Interviewer: The target is a SAM-dependent methyltransferase from the Bacillus cereus group, or possibly one domain of it.

Target sequence: MFEEGVRAAEICYEFLKQEGHMRCGVPDAFFRDEAYQNVVQIGGPGPKDHPAASHKIVHTYKTITKMFETAGFEVVLLEYCDENGQFYYNEWDANDGVIFRSKRYDSRNKGDKLGFPSLIVDAIKR

Starting minibinder: MSDDREKRLRKLLKLAKNLFGGEIKKDIDSASDDPPKKVDSITIEWDYDDNKIRVTFSVRDDDGSRRRYAAADPEDAEKLRRIEEEIQ

The two are predicted to dock like this:
């Protein structure tokens, strides 16, 4: 699983031009919401047939950073929860890639309480 | 027209599925006939609400123009196109 993620990241690295980047938005294992974590740990709310539910890695800002750094990227965190569940975000340019499930673009995240956050990072090829 | 770009994109989509889980709804959209050898950006999103993976590629040409390719279902691809137009 981790080695498969590194291998996929290495393929992306080769496909990118110099100074190119990869933007990833994935479920965040540190978001403190029981329903959210139950769904993301078993493969999501999709079809009742859940072929992916049994082999999931749900990333944190630490694990996704290590995966991309191992593949040769420099990582910038855009939206993430820390170990205590505290949410952080930076403004990011949508011309560099749109993540739908984000503080910026999901209306469920516009209120006082996050409804549907993602772990969002840029992985930069220097 | 060369199939090399589509082969590389299909391989990347398969690896993205393996990397993040979820189901990929493949729908490739291109603003150009020229196949890219390399791209300037790759965007991958696992959306657990829809149980989908979205993949977008961007290429910036020497004249500064940008071409984008999306591997998403038609509804998501159209939404991405509209957002990108509003940003431009």
């Amino acid at each position: 699983m981790f080695e498969e993620g590194v291998r996929a990241a290495e393929i992306c690295y080769e496909f990118l031009k110099q100074e190119g980047h990869m933007r990833c938005g994935v479920p965040d294992a540190f978001f403190r919401d029981e329903a959210y974590q139950n769904v993301v740990q078993i493969g999501g709310p999709g079809p009742k047939d859940h072929p992916a539910a049994s082999h999931k890695i749900v990333h944190t800002y630490k694990t996704i950073t290590k995966m991309f750094e191992t593949a040769g990227f420099e990582v910038v965190l855009l939206e993430y929860c820390d170990e205590n569940g505290q949410f952080y975000y930076n403004e990011w340019d949508a011309n560099d890639g749109v993540i739908f499930r984000s503080k910026r673009y999901d209306s469920r995240n516009k209120g006082d309480k996050l409804g549907f956050p993602s772990l969002i990072v840029d992985a930069i090829k220097r | 027209m060369s199939d090399d770009r589509e082969k590389r994109l299909r391989k990347l989509l398969k690896l993205a599925k393996n990397l993040f889980g979820g189901e990929i709804k493949k729908d490739i959209d291109s603003a150009s006939d020229d196949p890219p050898k390399k791209v300037d950006s790759i965007t991958i999103e696992w959306d657990y609400d829809d149980n989908k993976i979205r993949v977008t590629f961007s290429v910036r040409d020497d004249d500064g123009s940008r071409r984008r390719y999306a591997a998403a279902d038609p509804e998501d691809a159209e939404k991405l196109r509209r957002i990108e137009e509003e940003i431009q």

Designer: Every structure and outcome here is a computed prediction, with nothing measured in the laboratory.

Interviewer: What happens to affinity when the binder takes the substitution aspartate 73 to tyrosine?

Designer: Predicted affinity holds steady. Neither side chain keeps contact with the target from this loop, and the starting design remains the current lead.

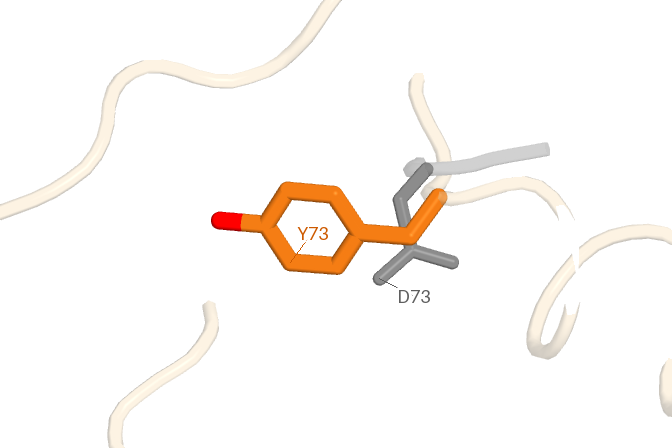
Aspartate 73 to tyrosine, with no target residue close enough to draw; close-ups show old side chains gray, new ones orange and target residues blue. Here and below, any dashes link polar atoms that lie close in one sampled model; the text goes by what most predictions agree on, which may be fewer bonds.

Interviewer: Does lysine 79 to glutamate weaken the interaction?

Designer: No, the modelled interaction is essentially unaffected. Both residues touch the target's Phe100 from the second helix. Removing a positive charge near its Arg101 might seem helpful, but brings no clear gain, so lysine stays.

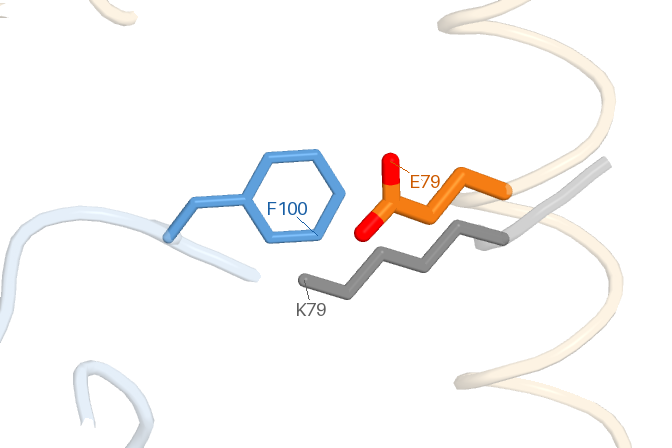
Lysine 79 to glutamate, with target Phe100.

Interviewer: Tell me whether leucine 19 to methionine, threonine 43 to valine and tyrosine 48 to arginine together affect binding.

Designer: They seem to: predicted binding improves, and all three are kept. In the first helix, flexible Met19 retains leucine's contacts with target Gly5, Ala8 and Met67, adding Ala9, Phe68 and a backbone hydrogen bond to His59. Val43 only grazes the target around Gly97, where threonine rested. Arg48 preserves tyrosine's loop contacts and adds hydrogen bonds to target Ser118 and the backbone of Phe116 and Pro117. No single substitution can take the credit.

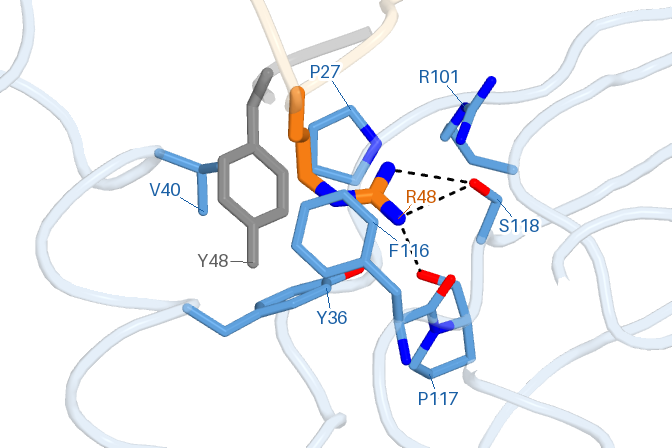
Tyrosine 48 to arginine, with target residues including Phe116, Pro117 and Ser118.

Interviewer: Is the lysine 37 to glycine variant likely to gain or lose affinity?

Designer: It is predicted to gain, and becomes the current lead. Neither residue holds a target contact, so the cause is unclear. Glycine may let this loop settle more comfortably ahead of the first strand.

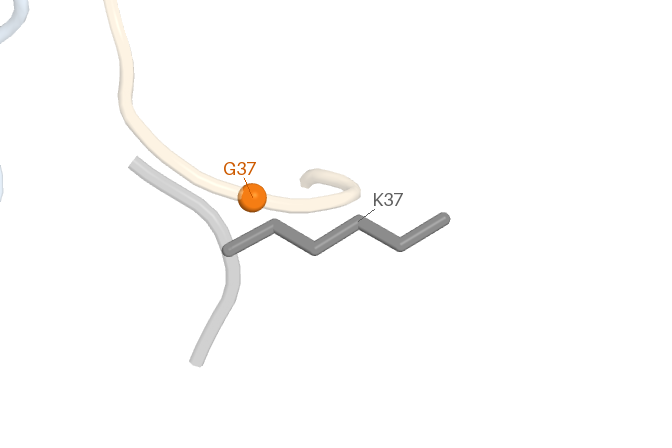
Lysine 37 to glycine, with no target residue close enough to draw.

Interviewer: What does glutamate 45 to tyrosine do to affinity?

Designer: Predicted affinity falls sharply, so glutamate stays. From the first strand, it hydrogen-bonds to the backbone of target Phe100 and Arg101. Tyrosine touches the target's Gly25 and Ile99 but loses those bonds, probably because a ring cannot replace a carboxylate that accepts hydrogens from backbone amides.

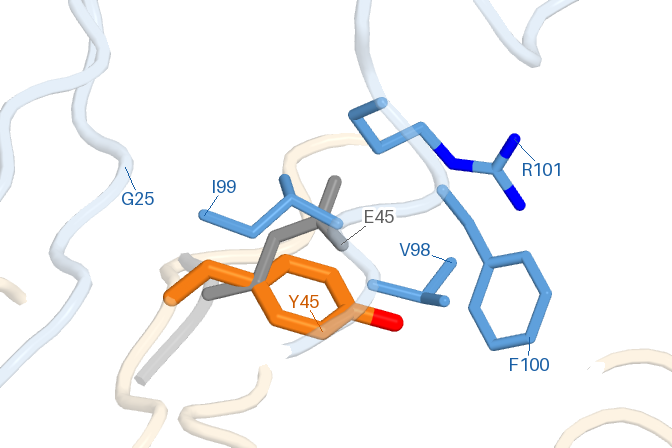
Glutamate 45 to tyrosine, with target residues including Ile99, Phe100 and Arg101.

Interviewer: Do lysine 38 to tyrosine and isoleucine 44 to tyrosine weaken the interaction?

Designer: Yes, the modelled interaction weakens, and both are dropped. The binder's Lys38 lay along target Phe15, Leu16 and Lys17, whereas tyrosine just brushes Lys17. Tyr44 keeps the strand's backbone bonds to target Arg23 and Gly25, but the binder shifts position. Either substitution could be responsible.

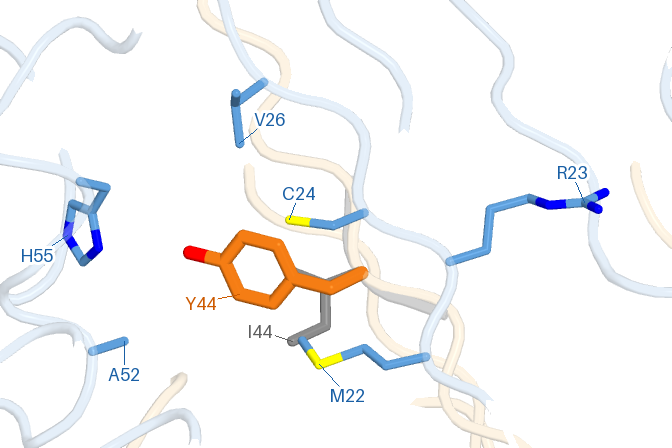
Isoleucine 44 to tyrosine, with target residues including Met22, Arg23 and Cys24.

Interviewer: Tell me whether aspartate 49 to serine with arginine 66 to leucine affects binding.

Designer: It doesn't appear to in the prediction, and the current lead stands. The binder gives up salt bridges to target Arg108 and Asp96, while its Asp50 gains one to Arg101. That may compensate, or the lost pairs may contribute little.

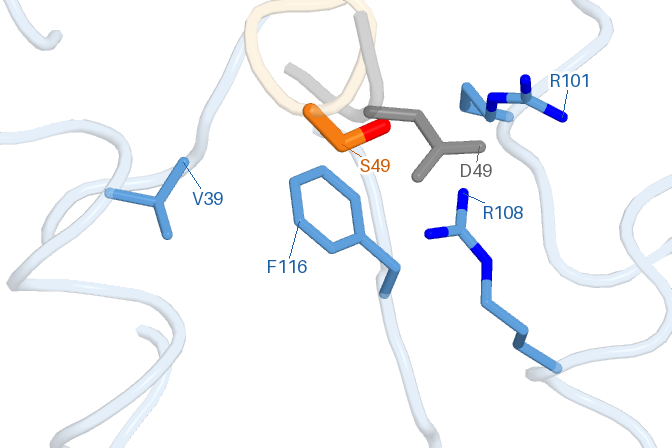
Aspartate 49 to serine, with target residues including Arg108 and Phe116.

Interviewer: Would aspartate 47 to glutamate with leucine 80 to valine gain or lose affinity?

Designer: Likely neither; predicted affinity holds, and neither is kept. The longer acid preserves the salt bridge to target Arg101. The shorter valine loses target Val98 but still reaches Phe100.

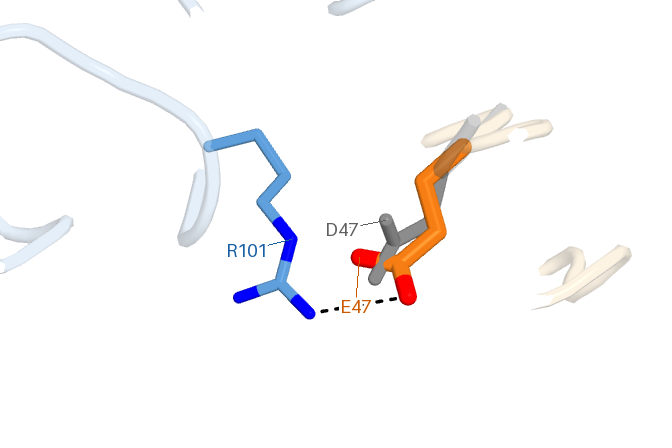
Aspartate 47 to glutamate, with target Arg101.

Interviewer: What happens to affinity with tryptophan 46 to isoleucine?

Designer: Predicted affinity rises, giving a new current lead. Isoleucine keeps the backbone bond to target Gly25 and the contact with Pro27, and adds Val26. Its compact, branched side chain favors strands and may fit this nonpolar patch better than tryptophan's broad ring.

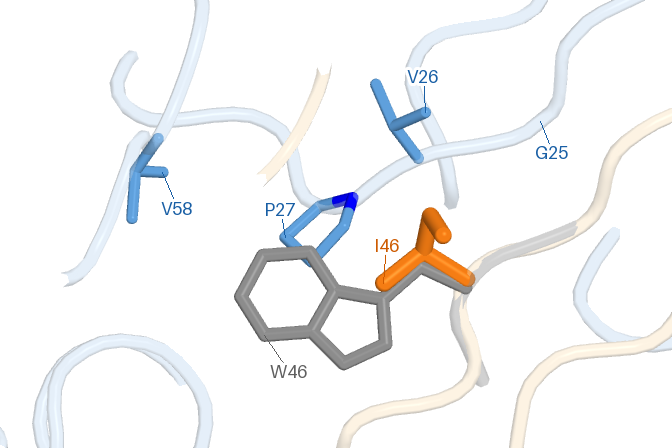
Tryptophan 46 to isoleucine, with target Gly25, Val26, Pro27 and Val58.

Interviewer: Do phenylalanine 20 to tyrosine, isoleucine 44 to tyrosine and arginine 48 to glutamate weaken the interaction?

Designer: Yes, the modelled interaction weakens greatly, and none is kept. The binder's Phe20 sat among target Cys24, Val26, His59, Ile64, Met67 and Phe68. Tyrosine retains only His59, perhaps because its hydroxyl suits that oily pocket poorly. Tyr44 keeps its backbone bonds, and Glu48 touches target Val40, as arginine does in the current lead. The whole binder shifts, and the blame cannot be apportioned.

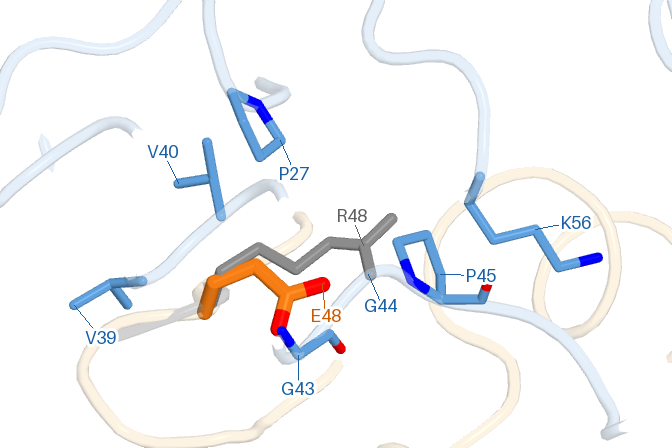
Arginine 48 to glutamate, with target residues including Pro27, Val40 and Lys56.

Interviewer: Tell me whether isoleucine 46 to glutamine, arginine 54 to phenylalanine and isoleucine 87 to phenylalanine affect binding.

Designer: They seem to: predicted binding weakens greatly, so all are discarded. Gln46 keeps its contacts but puts a polar amide against target Val26 and Pro27. Position 54, in the second strand, loses target Phe100, while Phe87 in the second helix trades target Asn95 for Val98. Any of these could contribute.

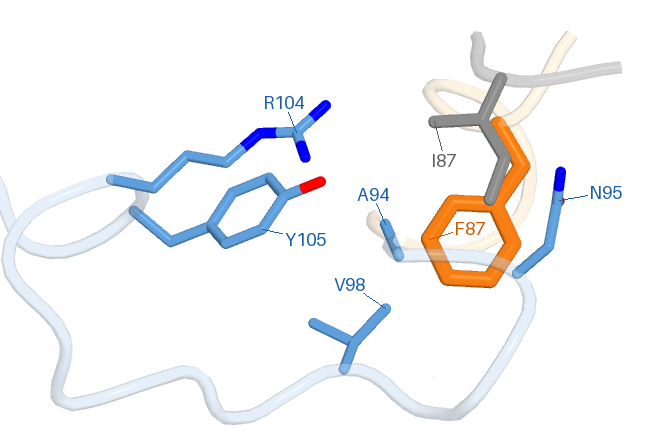
Isoleucine 87 to phenylalanine, with target residues including Ala94, Asn95 and Val98.

Interviewer: Is alanine 31 to threonine with glutamate 84 to methionine likely to gain or lose affinity?

Designer: The pair is predicted to gain, and joins the current lead. Loop position 31 stays out of contact, while Met84 reaches from the second helix to target Asn95, which glutamate did not hold. That added packing may help, though neither substitution is assessed alone.

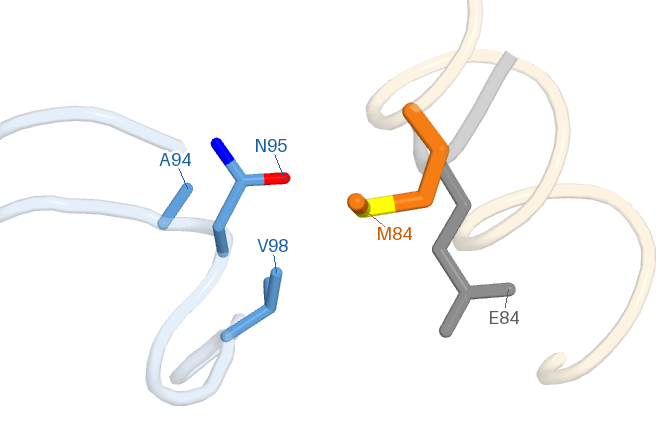
Glutamate 84 to methionine, with target Ala94, Asn95 and Val98.

Interviewer: What happens to affinity with isoleucine 42 to leucine and lysine 79 to leucine?

Designer: Predicted affinity falls, and both are dropped. Leu42 still meets target Cys12, Leu16 and Met22, and Leu79 still meets Phe100. The binder's Met84 loses target Asn95, but the contacts offer no clear explanation.

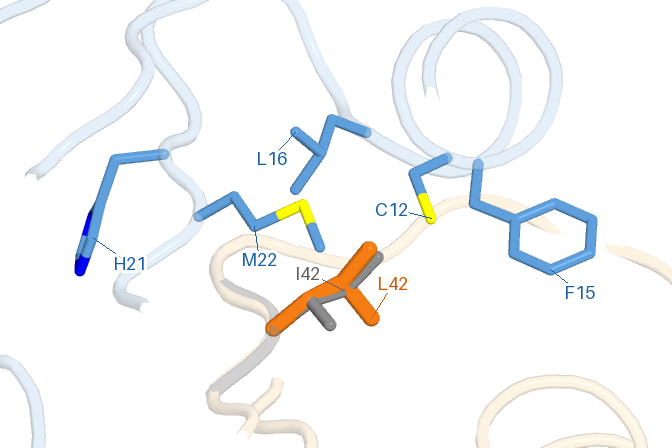
Isoleucine 42 to leucine, with target residues including Cys12, Leu16 and Met22.

Interviewer: Does aspartate 73 to tyrosine weaken the interaction in the current lead?

Designer: Yes, the modelled interaction weakens, so aspartate stays. This substitution was neutral in the first round and still makes no lasting target contact. Its effect may depend on the surrounding sequence, but the contacts don't show how.

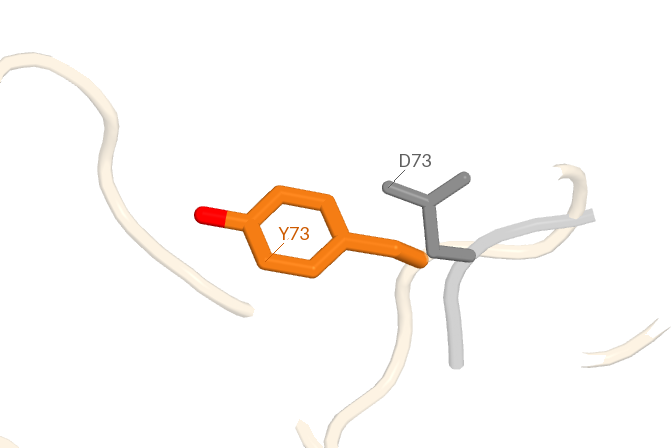
Aspartate 73 to tyrosine, with no target residue close enough to draw.

Interviewer: Tell me whether isoleucine 53 to glutamate affects binding.

Designer: It seems to: predicted binding weakens greatly, and isoleucine is retained. Neither residue contacts the target from the second strand, yet the binder's Lys38 loses target Phe15, Leu16 and Lys17. Isoleucine may support the binder's own core, where a charge would be disruptive.

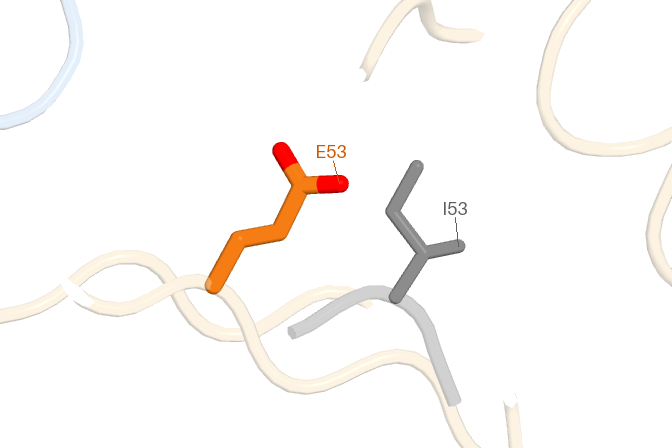
Isoleucine 53 to glutamate, with the old binder laid onto the new pose and no target residue close enough to draw.

Interviewer: Would glutamate 45 to phenylalanine gain or lose affinity?

Designer: It is predicted to lose heavily, and is dropped. The ring still touches target Ile99 and Phe100 but, like tyrosine, forfeits the backbone hydrogen bonds. The binder's Asp50 also loses its salt bridge to target Arg101. Both aromatic variants suggest that packing cannot replace those bonds.

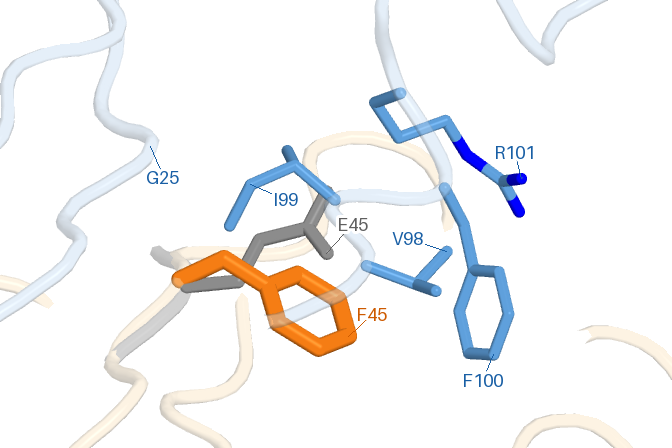
Glutamate 45 to phenylalanine, with target residues including Ile99, Phe100 and Arg101.

Interviewer: What happens to affinity with isoleucine 44 to histidine?

Designer: Predicted affinity falls sharply, so isoleucine stays. Histidine keeps the backbone bonds and the contact with target Met22, but the binder's Met19 and Phe20 both lose target Phe68. A polar ring may unsettle this hydrophobic cluster, which would also fit both rounds involving Tyr44.

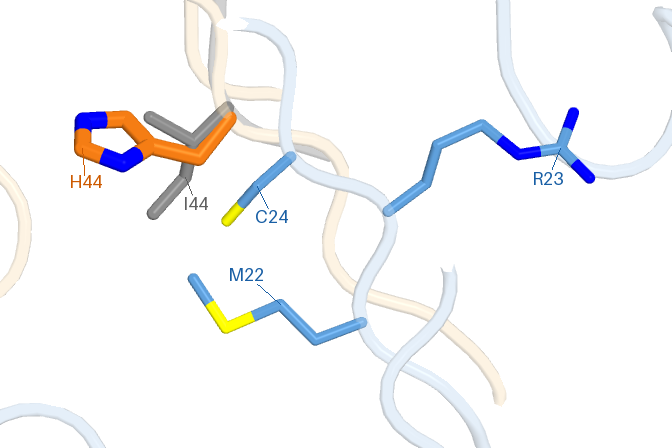
Isoleucine 44 to histidine, with target Met22, Arg23 and Cys24.

Interviewer: Which design is best overall?

Designer: The one from round twelve, predicted to bind far better than the start, with a confidently modelled interface. It carries Met19, Thr31, Gly37, Val43, Ile46, Arg48 and Met84.

Final sequence: MSDDREKRLRKLLKLAKNMFGGEIKKDIDSTSDDPPGKVDSIVIEIDRDDNKIRVTFSVRDDDGSRRRYAAADPEDAEKLRRIMEEIQ

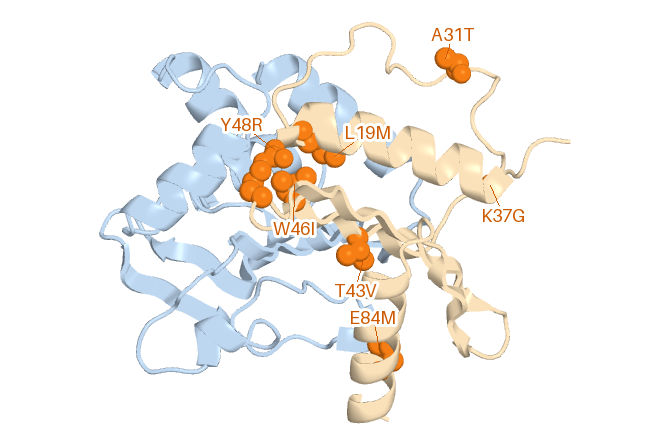
The final complex, with the target pale blue, the binder pale orange and side chains that differ from the start as orange spheres.

Interviewer: What does this target want from a binder?

Designer: The predictions favor a strand, binder residues 40 to 46, whose backbone pairs with target His21, Arg23 and Gly25. Isoleucine suits binder positions 42, 44 and 46, while Glu45 supplies hydrogen bonds to the backbone of target Phe100 and Arg101.

On one side, they favor nonpolar Met19 and Phe20 in the binder against the target's Met67 and Phe68, with binder Lys38 lying along target residues 15 to 17. On the other, the binder's second helix covers target Asn95, Val98 and Phe100 with hydrophobic side chains, including Ile83 and Met84. Acids at binder positions 47, 49 and 50 face the target's Arg101 and Arg108, with some room for variation. Away from direct contact, the binder fares better with Gly37 and with Ile53 left intact.

The predictions most clearly disfavor aromatic rings at binder position 45, a polar ring at 44 and glutamate at 53. Tyrosine at 20 and glutamine at 46 also look risky, though each appears only alongside other substitutions.